The target is a DNA-binding helix-turn-helix protein from unclassified Erysipelotrichaceae.

Target sequence: MRQRTKHPATELTGMKLRELREKAGMTLRELANRSMIDFTYIKKIELGVSDPSIITLDILLQAMDLNLQDFFDSEYEYNFLQIEGNSEKNDI

Starting nanobody, numbered sequentially along the chain: QVQLQESGGGLVQAGGSLRLSCAASGTTFTILIMGWYRQAPGKQREWVAGINILGNTKYADFVKGRFTISRDNAKNTVFLQMNSLKPEDTAVYYCNRHPSEDGIPTIPWGKGTQVTVSS

Predicted starting complex, target first:
Amino acid sequence: MRQRTKHPATELTGMKLRELREKAGMTLRELANRSMIDFTYIKKIELGVSDPSIITLDILLQAMDLNLQDFFDSEYEYNFLQIEGNSEKNDI
Amino acid sequence: QVQLQESGGGLVQAGGSLRLSCAASGTTFTILIMGWYRQAPGKQREWVAGINILGNTKYADFVKGRFTISRDNAKNTVFLQMNSLKPEDTAVYYCNRHPSEDGIPTIPWGKGTQVTVSS
């Protein structure tokens, strides 16, 4: 069992996963049924309280007919240490 | 390009058993989620069972514990053990990546394997 870890990358990943699922019009239960990943575990991933493995993330993405390139090919940044002058938003 | 080949179907009396196999070729990596589907004459193709690369499984409600899906990841092969077969299980059975029941699979459907259950 993986211990709970809070980090901005985990939170951003969960928020992006939820956004993609909702954009596809898919409920958590539908995603669980398609991916064969436990409903409660997906919910914890989306809330940023569970840190999914790369394979788990890729399974969830295939269930939505997406892949890892689709997930990371976006204008959103995982650079949490860089501070640019007046960065005003954390886009997700 | 990925090709799918189903086998193991046949004619069996009600209450009997069959074991279906599906081999995927033309890919260098293991497919993340695989599913079995079936299509009876005059009906739409319907999902039967699914299994992900980690071994987690789910089944359609009509299976009711009668079928077991499994996989051999090293051989990129998926199986369906079908027990307590009923005449309503008569269909052509197909495998594919899951989801694919909505008619937009990236992998072409195979020919399927006929299962016929006599009463």
């Amino acid at each position: 069992m993986r211990q709970r870890t809070k980090h901005p990358a985990t939170e951003l990943t969960g928020m992006k996963l939820r956004e993609l699922r909702e954009k596809a019009g898919m409920t958590l239960r539908e995603l669980a049924n398609r991916s064969m990943i436990d409903f409660t575990y997906i919910k914890k991933i989306e809330l940023g309280v569970s840190d999914p493995s790369i394979i788990t993330l890729d399974i969830l993405l295939q269930a939505m007919d997406l892949n890892l390139q689709d997930f990371f090919d976006s204008e959103y940044e995982y650079n949490f240490l860089q501070i640019e002058g007046n960065s005003e938003k954390n886009d997700i | 390009q990925v090709q799918l080949q189903e086998s193991g179907g046949g004619l069996v009396q009600a209450g009997g058993s069959l074991r279906l196999s599906c081999a995927a070729s033309g890919t260098t990596f293991t497919i993340l989620i695989m599913g079995w589907y079936r299509q009876a004459p005059g009906k739409q193709r319907e999902w039967v069972a699914g299994i992900n690369i980690l071994g987690n499984t789910k089944y359609a409600d009509f299976v009711k514990g009668r079928f077991t899906i499994s996989r051999d990841n090293a051989k990129n092969t998926v199986f369906l053990q079908m027990n307590s077969l009923k005449p309503e299980d008569t269909a052509v059975y197909y495998c594919n990546r899951h989801p694919s029941e909505d008619g937009i699979p990236t992998i072409p459907w195979g020919k399927g394997t006929q299962v016929t259950v006599s009463s």

All structures and binding effects described here are computed, and none has been measured.

## Step 1: Leu32Asn + Lys58Ser + Arg97Asn

Predicted affinity decreases sharply. In the starting binder, CDR1 Leu32 rests against target Asp58, Ile59 and Gln62, and CDR2 Lys58 against target Asn33 and Met36. CDR3 Arg97 hydrogen bonds to the target's Gln62 backbone and forms a salt bridge with its Asp65. The variant has no reliable placement. Lost nonpolar surface and lost charge are both plausible causes, but they cannot be separated.

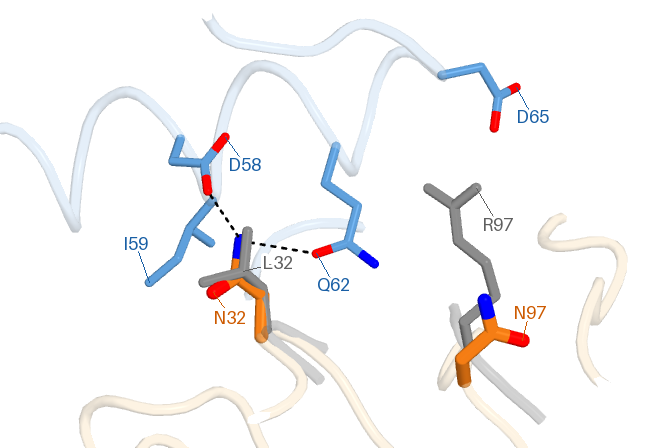
Leu32Asn and Arg97Asn near target Asp58, Ile59, Gln62 and Asp65, with old side chains gray, new ones orange and target residues blue. Only one of the repeated predictions is pictured each time, with dashes for its possible hydrogen bonds; the text goes by what most predictions agree on, which may be fewer bonds.

## Step 2: Ile33Tyr + Asn52Leu + Asp102Gln

The calculation strongly disfavors this set. Binder Ile33 (CDR1) sits among target Met36, Ile59, Gln62 and Ala63, Asn52 (CDR2) hydrogen bonds to the target's Ser35 backbone, and Asp102 (CDR3) pairs with target Arg34. No dependable complex emerges. Tyrosine may crowd the site, leucine's side chain cannot hydrogen bond, and glutamine removes the charge pair.

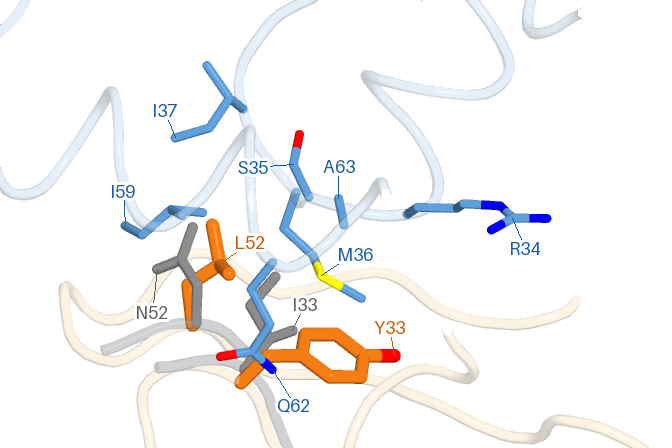
Ile33Tyr and Asn52Leu overlaid on the earlier pose, near target Ser35, Met36, Ile59 and Gln62.

## Step 3: Ile33His

This substitution alone is computed to be highly unfavorable, and leaves the binding mode uncertain. Isoleucine offers a compact, branched hydrocarbon to target Met36, Ile59 and Ala63. A flat, polar imidazole probably suits that largely nonpolar patch poorly.

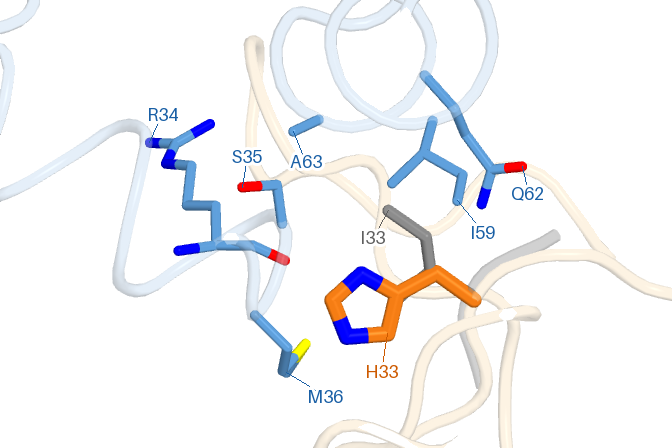
Ile33His overlaid on the earlier pose, near target Met36, Ile59, Gln62 and Ala63.

## Step 4: Leu32Asn + Asn52Met

The pair is expected to hurt badly. Both original binder residues touch target Ile59, and the variant finds no convincing pose. Asparagine at 32 gives up hydrophobic surface, while methionine at 52 gives up the amide suited to the target's Ser35 backbone. Either could be responsible.

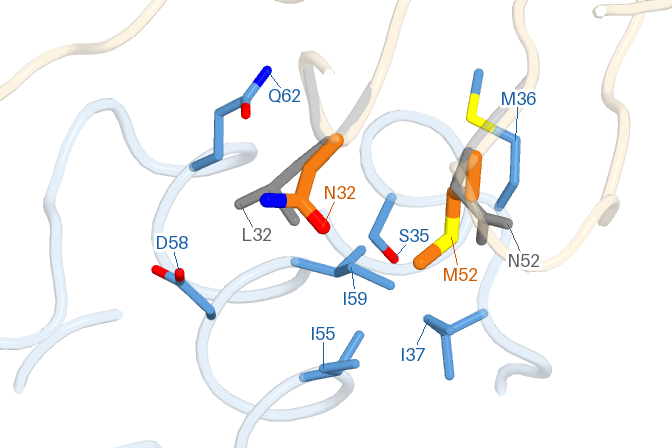
Leu32Asn and Asn52Met overlaid on the earlier pose, near target Ser35, Asp58, Ile59 and Gln62.

## Step 5: Lys58Gln + Glu101Lys

Predicted affinity increases, and this becomes the working design. Binder Gln58 keeps lysine's packing and adds a hydrogen bond to target Asn33. In CDR3, Glu101 has no stable contact, whereas Lys101 lies against target Ala24, Met26 and Met64 and makes a backbone-to-backbone hydrogen bond with Ala63. The charge reversal may also suit the nearby target Asp65. The gain comes despite binder Ile33 losing touch with target Met36 and Ala63.

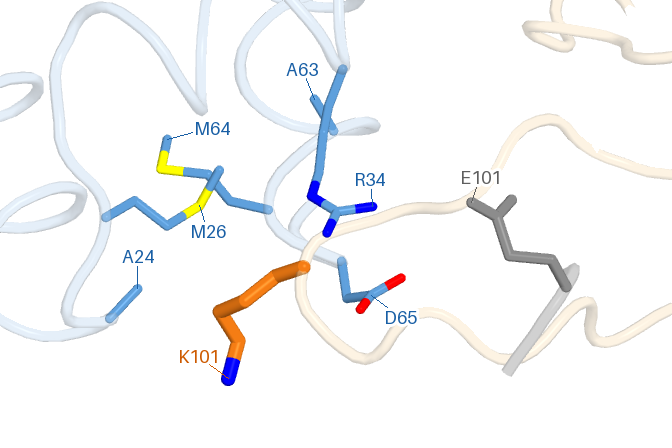
Glu101Lys near target Ala24, Met26, Ala63 and Met64, with the old binder overlaid on the new pose.

## Step 6: Gly50Ala + Asp102Met

These substitutions are strongly disfavored by the calculation. In CDR2, Ala50 presses on target Met36, which glycine only grazes. Met102 loses aspartate's backbone hydrogen bond to target Asp65, though it also removes a like-charge approach. Binder His98 pulls away from target Arg34 and Met36, so the added methyl or a shifted CDR3 may disturb the fit.

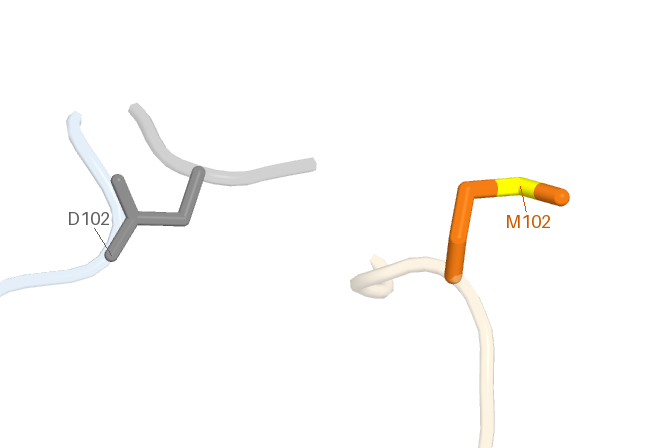
Asp102Met, with the old binder overlaid on the new pose and no target residue close enough to draw.

## Step 7: Gly50Asn + Gln58Arg

Predicted affinity falls steeply. Binder Gly50 and Gln58 both border target Met36, and Gln58 bonds to target Asn33. With both enlarged, no trustworthy pose is found. Crowding is a reasonable guess, although position 50 is not tested alone.

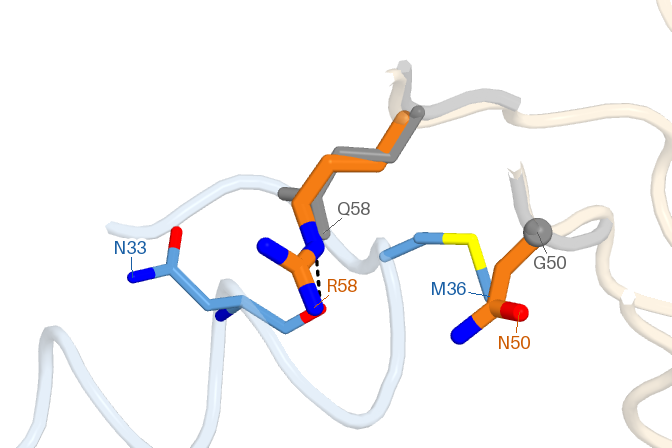
Gln58Arg and Gly50Asn near target Asn33 and Met36.

## Step 8: Gln58Lys

Restoring lysine is computed to be about neutral, so Gln58 stays. Lysine still lies against target Asn33 and Met36, but without the hydrogen bond to Asn33. Since this variant differs from the start only by Glu101Lys, that substitution appears to supply most of the gain in step 5.

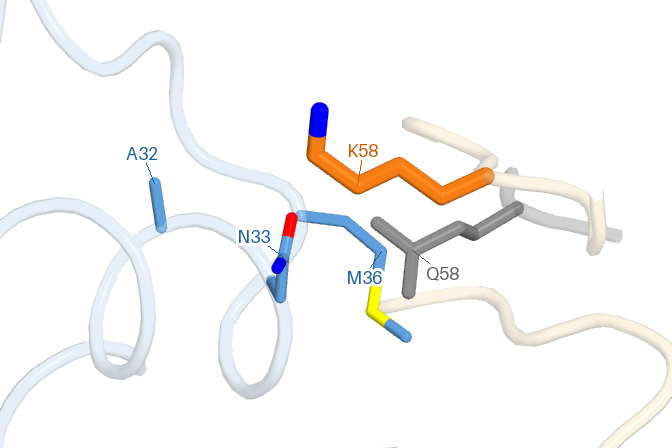
Gln58Lys near target Ala32, Asn33 and Met36.

## Step 9: Asn52Trp + Pro99Gln

The combination is computed to be very unfavorable. In the working design, binder Asn52 hydrogen bonds to the backbone of target Ser35 and Met36, while CDR3 Pro99 just brushes target Arg34. The variant cannot be placed reliably. An indole probably overfills asparagine's site, and removing proline may loosen the loop.

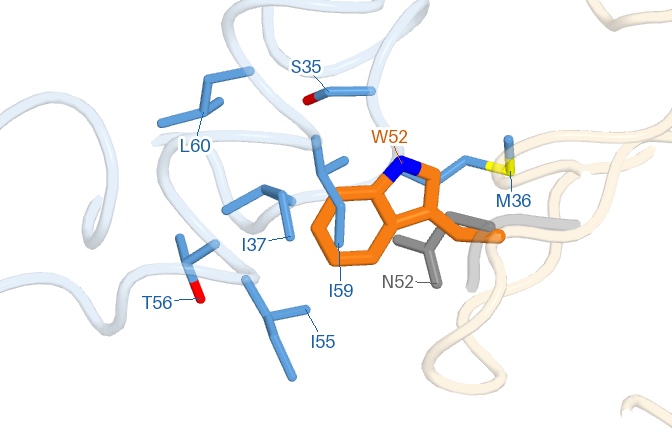
Asn52Trp overlaid on the earlier pose, near target Ser35, Met36, Ile55 and Ile59.

## Step 10: His98Gln

This change is favored by the calculation and joins the working design. In CDR3, His98 simply leans on target Arg34 and Met36. Gln98 hydrogen bonds to both the backbone and side chain of Arg34, and binder Pro99 gains a backbone hydrogen bond to the same residue. A flexible amide can donate and accept at once, which likely outweighs the bonds lost elsewhere, including binder Lys101's to target Ala63.

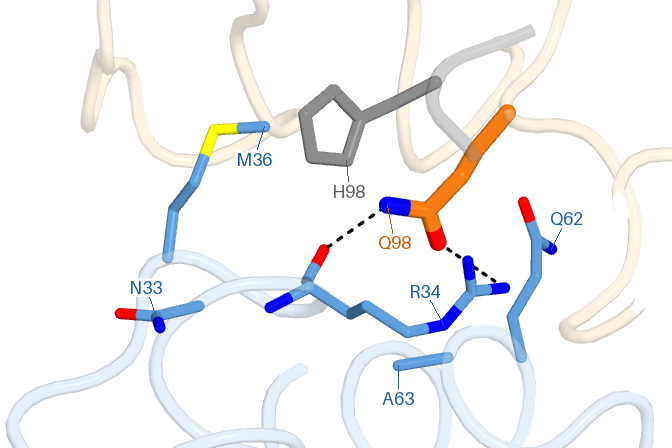
His98Gln near target Asn33, Arg34 and Met36.

## Step 11: Ile104Glu

Predicted affinity decreases. Neither residue at this CDR3 position holds a lasting contact with the target, so direct contacts do not explain the result. Binder Gln98 loses its bond to the target's Arg34 side chain, hinting at an indirect effect on loop shape.

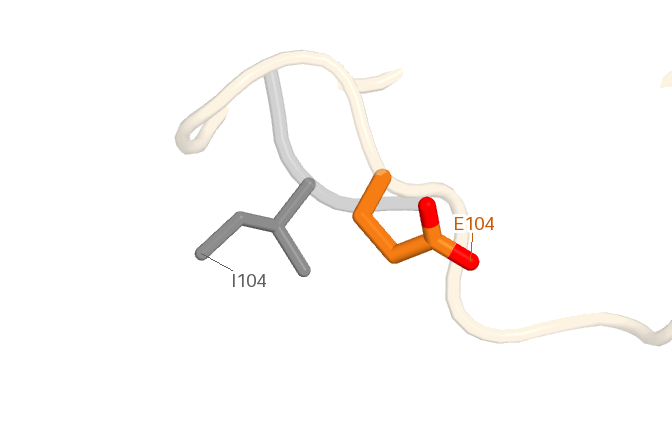
Ile104Glu, with no target residue close enough to draw.

## Step 12: Phe29Tyr

The substitution is expected to hurt. CDR1 Phe29 makes no persistent contact, and tyrosine adds a hydrogen bond to target Gln62. However, binder Gln98 and Pro99 both lose hydrogen bonds to target Arg34. The new bond seems to come at the expense of more useful ones.

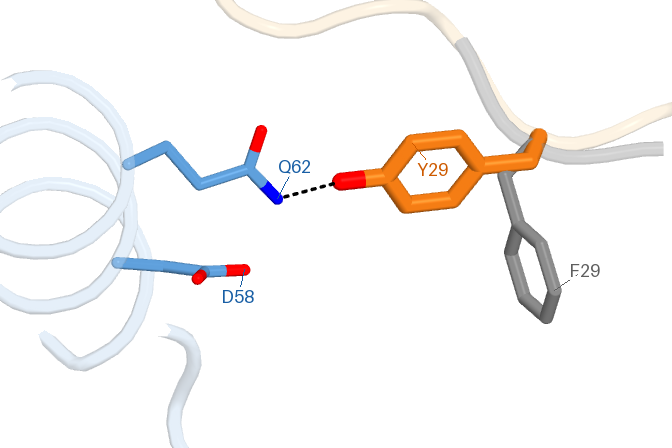
Phe29Tyr near target Asp58 and Gln62.

## Step 13: Leu32Pro + Lys101Trp

A large decrease in affinity is predicted. Binder Pro32 keeps target Gln62 but no longer reaches Asp58 or Ile59. Trp101 spreads over target Met26, Arg34 and Asp65, but gives up lysine's salt bridge and backbone bond to Asp65. Binder Gln98 also stops hydrogen bonding to Arg34. The aromatic surface apparently cannot make up for these combined losses.

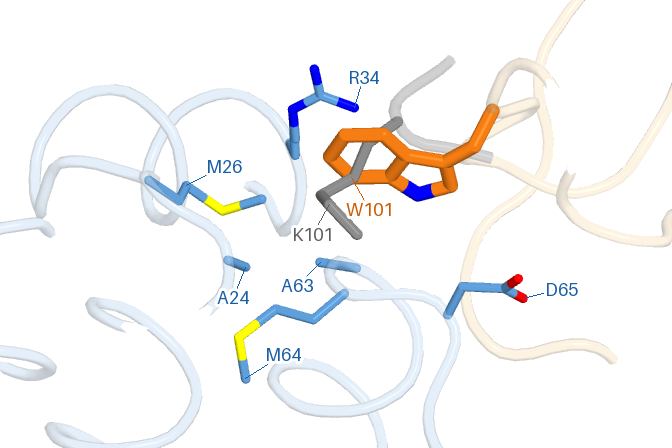
Lys101Trp near target Met26, Arg34 and Asp65.

## Step 14: Asn52Arg

The calculation heavily disfavors arginine here and yields no reliable complex. Binder Asn52 fits between the target's Ser35–Met36 backbone and Ile59. Arginine can donate hydrogen bonds but is probably too long for this space. That reading fits the leucine, methionine and tryptophan variants, all bulkier than asparagine, although those carry other substitutions.

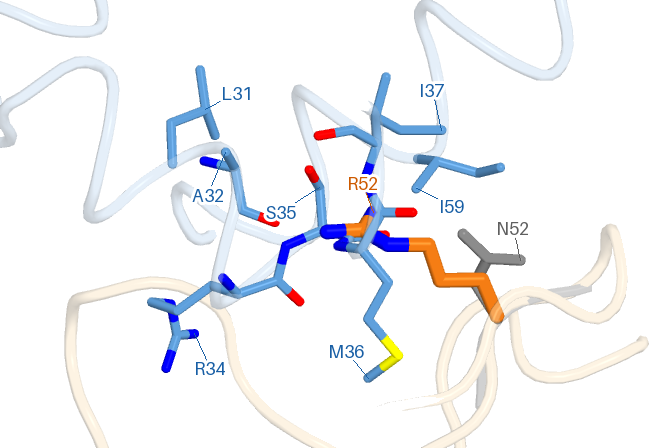
Asn52Arg overlaid on the earlier pose, near target Ser35, Met36 and Ile59.

## Step 15: Ile33Phe

This is computed to be unfavorable. Binder Ile33 now rests on target Ile59, while phenylalanine also reaches Ser35, Met36 and Gln62. Its neighbors pay for that: binder Asn52 leaves target Ile59, Leu54 leaves target Ile55, and Gln98 loses its bond to the Arg34 backbone. The ring may wedge the surfaces apart. Its milder penalty than histidine's, on a different background, suggests polarity matters as well as shape.

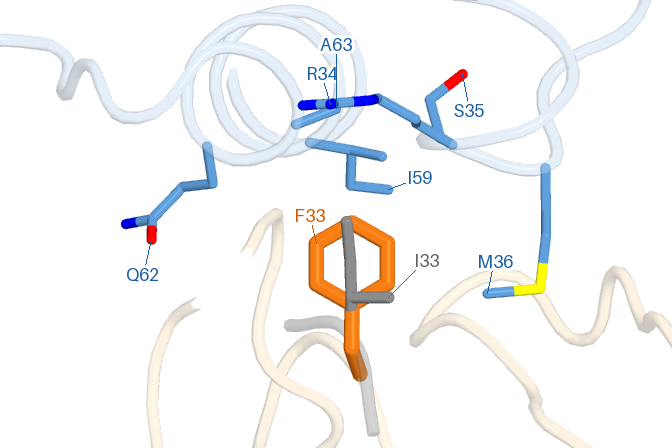
Ile33Phe near target Ser35, Met36, Ile59 and Gln62.

## Step 16: Gln58Ser + Ser100Pro + Ile104Glu

Predicted affinity increases, and all three enter the working design. Binder Ser58 gives up target Asn33 but retains Met36. CDR3 Pro100 settles against target Asp65, which serine hardly reaches, and may stiffen the loop. Binder Ile33 and Asn52 gain packing with target Gln62 and Met36, respectively. Glu104 still has no stable contact and is disfavored alone in step 11, so the benefit probably comes from the other substitutions or from the combination.

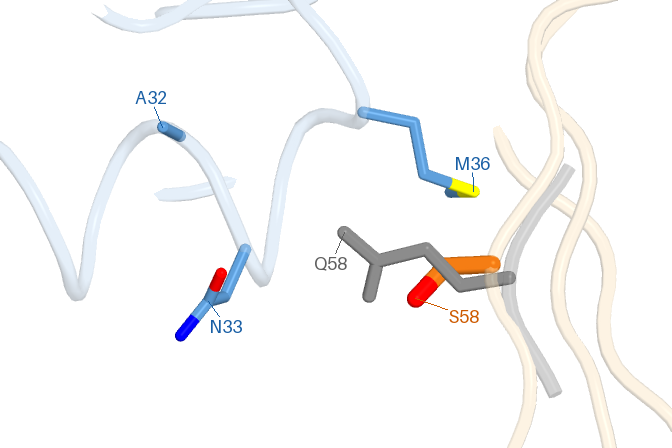
Gln58Ser near target Ala32, Asn33 and Met36.

## Step 17: Arg97Gln

Predicted affinity is essentially unchanged, and Arg97 is retained. By now this binder arginine only skims target Gln62, and glutamine makes no consistent contact. Its starting salt bridge is already gone, which likely explains the tolerance. Binder Lys101 loses a salt bridge with target Glu30 at no evident net cost.

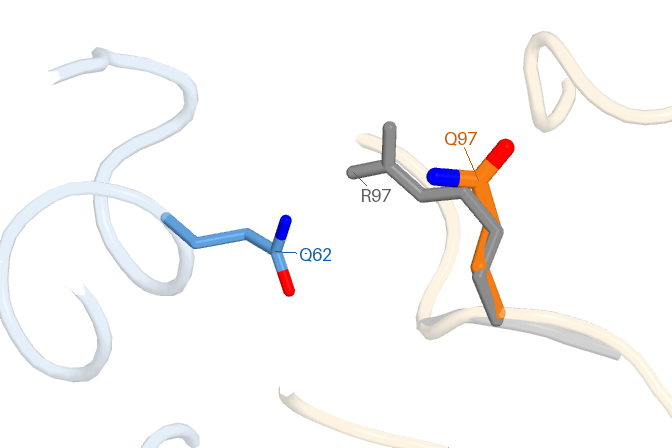
Arg97Gln near target Gln62.

## Step 18: Leu32Tyr + Pro100Ile

Together these are expected to hurt considerably. Binder Tyr32 hydrogen bonds to target Asp58 and touches Ile59, but loses leucine's contact with Gln62. Ile100 leaves target Asp65, and binder Gln98 lets go of target Arg34 entirely. Either the larger CDR1 residue or the loss of proline's constraint could displace CDR3.

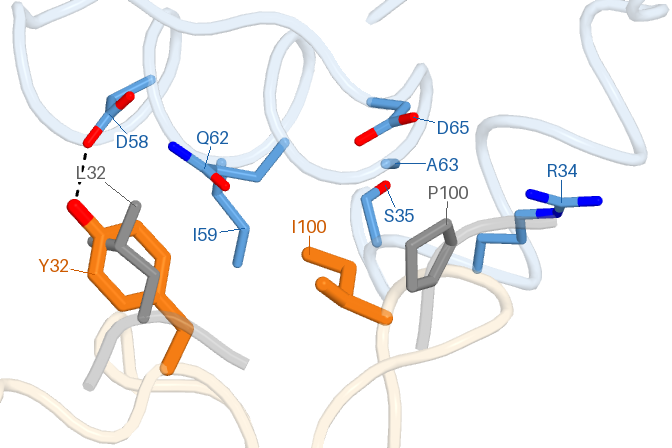
Leu32Tyr and Pro100Ile near target Asp58, Ile59, Gln62 and Asp65.

## Step 19: Ile33Leu + Leu54Lys + Ser58Ala

The calculation disfavors this set by a wide margin. Binder Leu33 keeps isoleucine's partners and adds target Ser35, and Ala58 still touches target Met36. In CDR2, Lys54 hydrogen bonds to target Ser53 and Thr56 but abandons leucine's packing on Ile55. Placing a charge beside the target's Ile55 and Ile59 is a plausible cost, though it is not isolated.

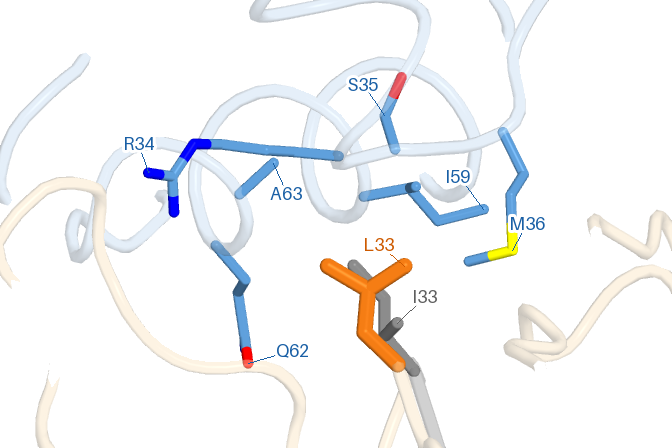
Ile33Leu near target Ser35, Ile59, Gln62 and Ala63.

## What the predictions favor

The best design overall comes from step 16 and carries Lys58Ser + His98Gln + Ser100Pro + Glu101Lys + Ile104Glu. Its interface is modelled with confidence, and its predicted affinity is far above the starting nanobody's.

Final sequence: QVQLQESGGGLVQAGGSLRLSCAASGTTFTILIMGWYRQAPGKQREWVAGINILGNTSYADFVKGRFTISRDNAKNTVFLQMNSLKPEDTAVYYCNRQPPKDGEPTIPWGKGTQVTVSS

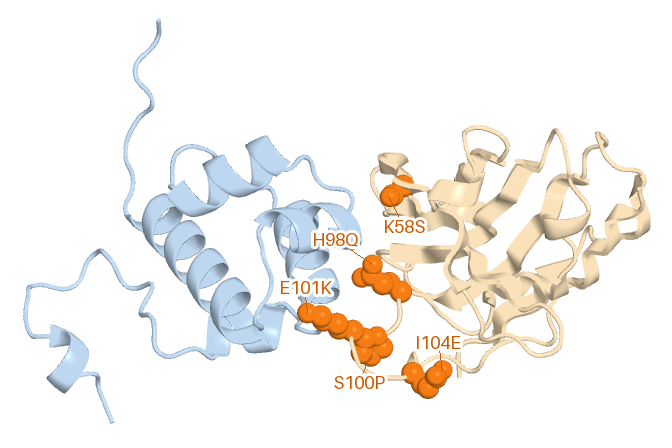
The final complex, with the target pale blue, the binder pale orange and side chains that differ from the start as orange spheres.

The predictions favor aliphatic side chains against the target helix bearing Ile55, Asp58, Ile59, Gln62 and Ala63, supplied by binder Leu32, Ile33, Ile53 and Leu54. The target's Ser35–Met36 backbone suits small amides, supplied by binder Asn52 and Asn56. Binder position 58 is more permissive, with lysine, glutamine and serine all able to sit against target Met36.

In CDR3, the calculation favors Gln98 hydrogen bonding to target Arg34, supported by the Pro99 backbone. It also prefers lysine to glutamate at binder position 101, near target Glu30 and Asp65. Pro100 belongs to a favored combination, while Arg97 appears replaceable by glutamine.

The changes to avoid are rings at binder position 33, bulk at 52 and, less certainly, enlarging Gly50 or replacing Leu32 or Leu54. An added contact is not expected to help when it loosens Gln98's hold on target Arg34.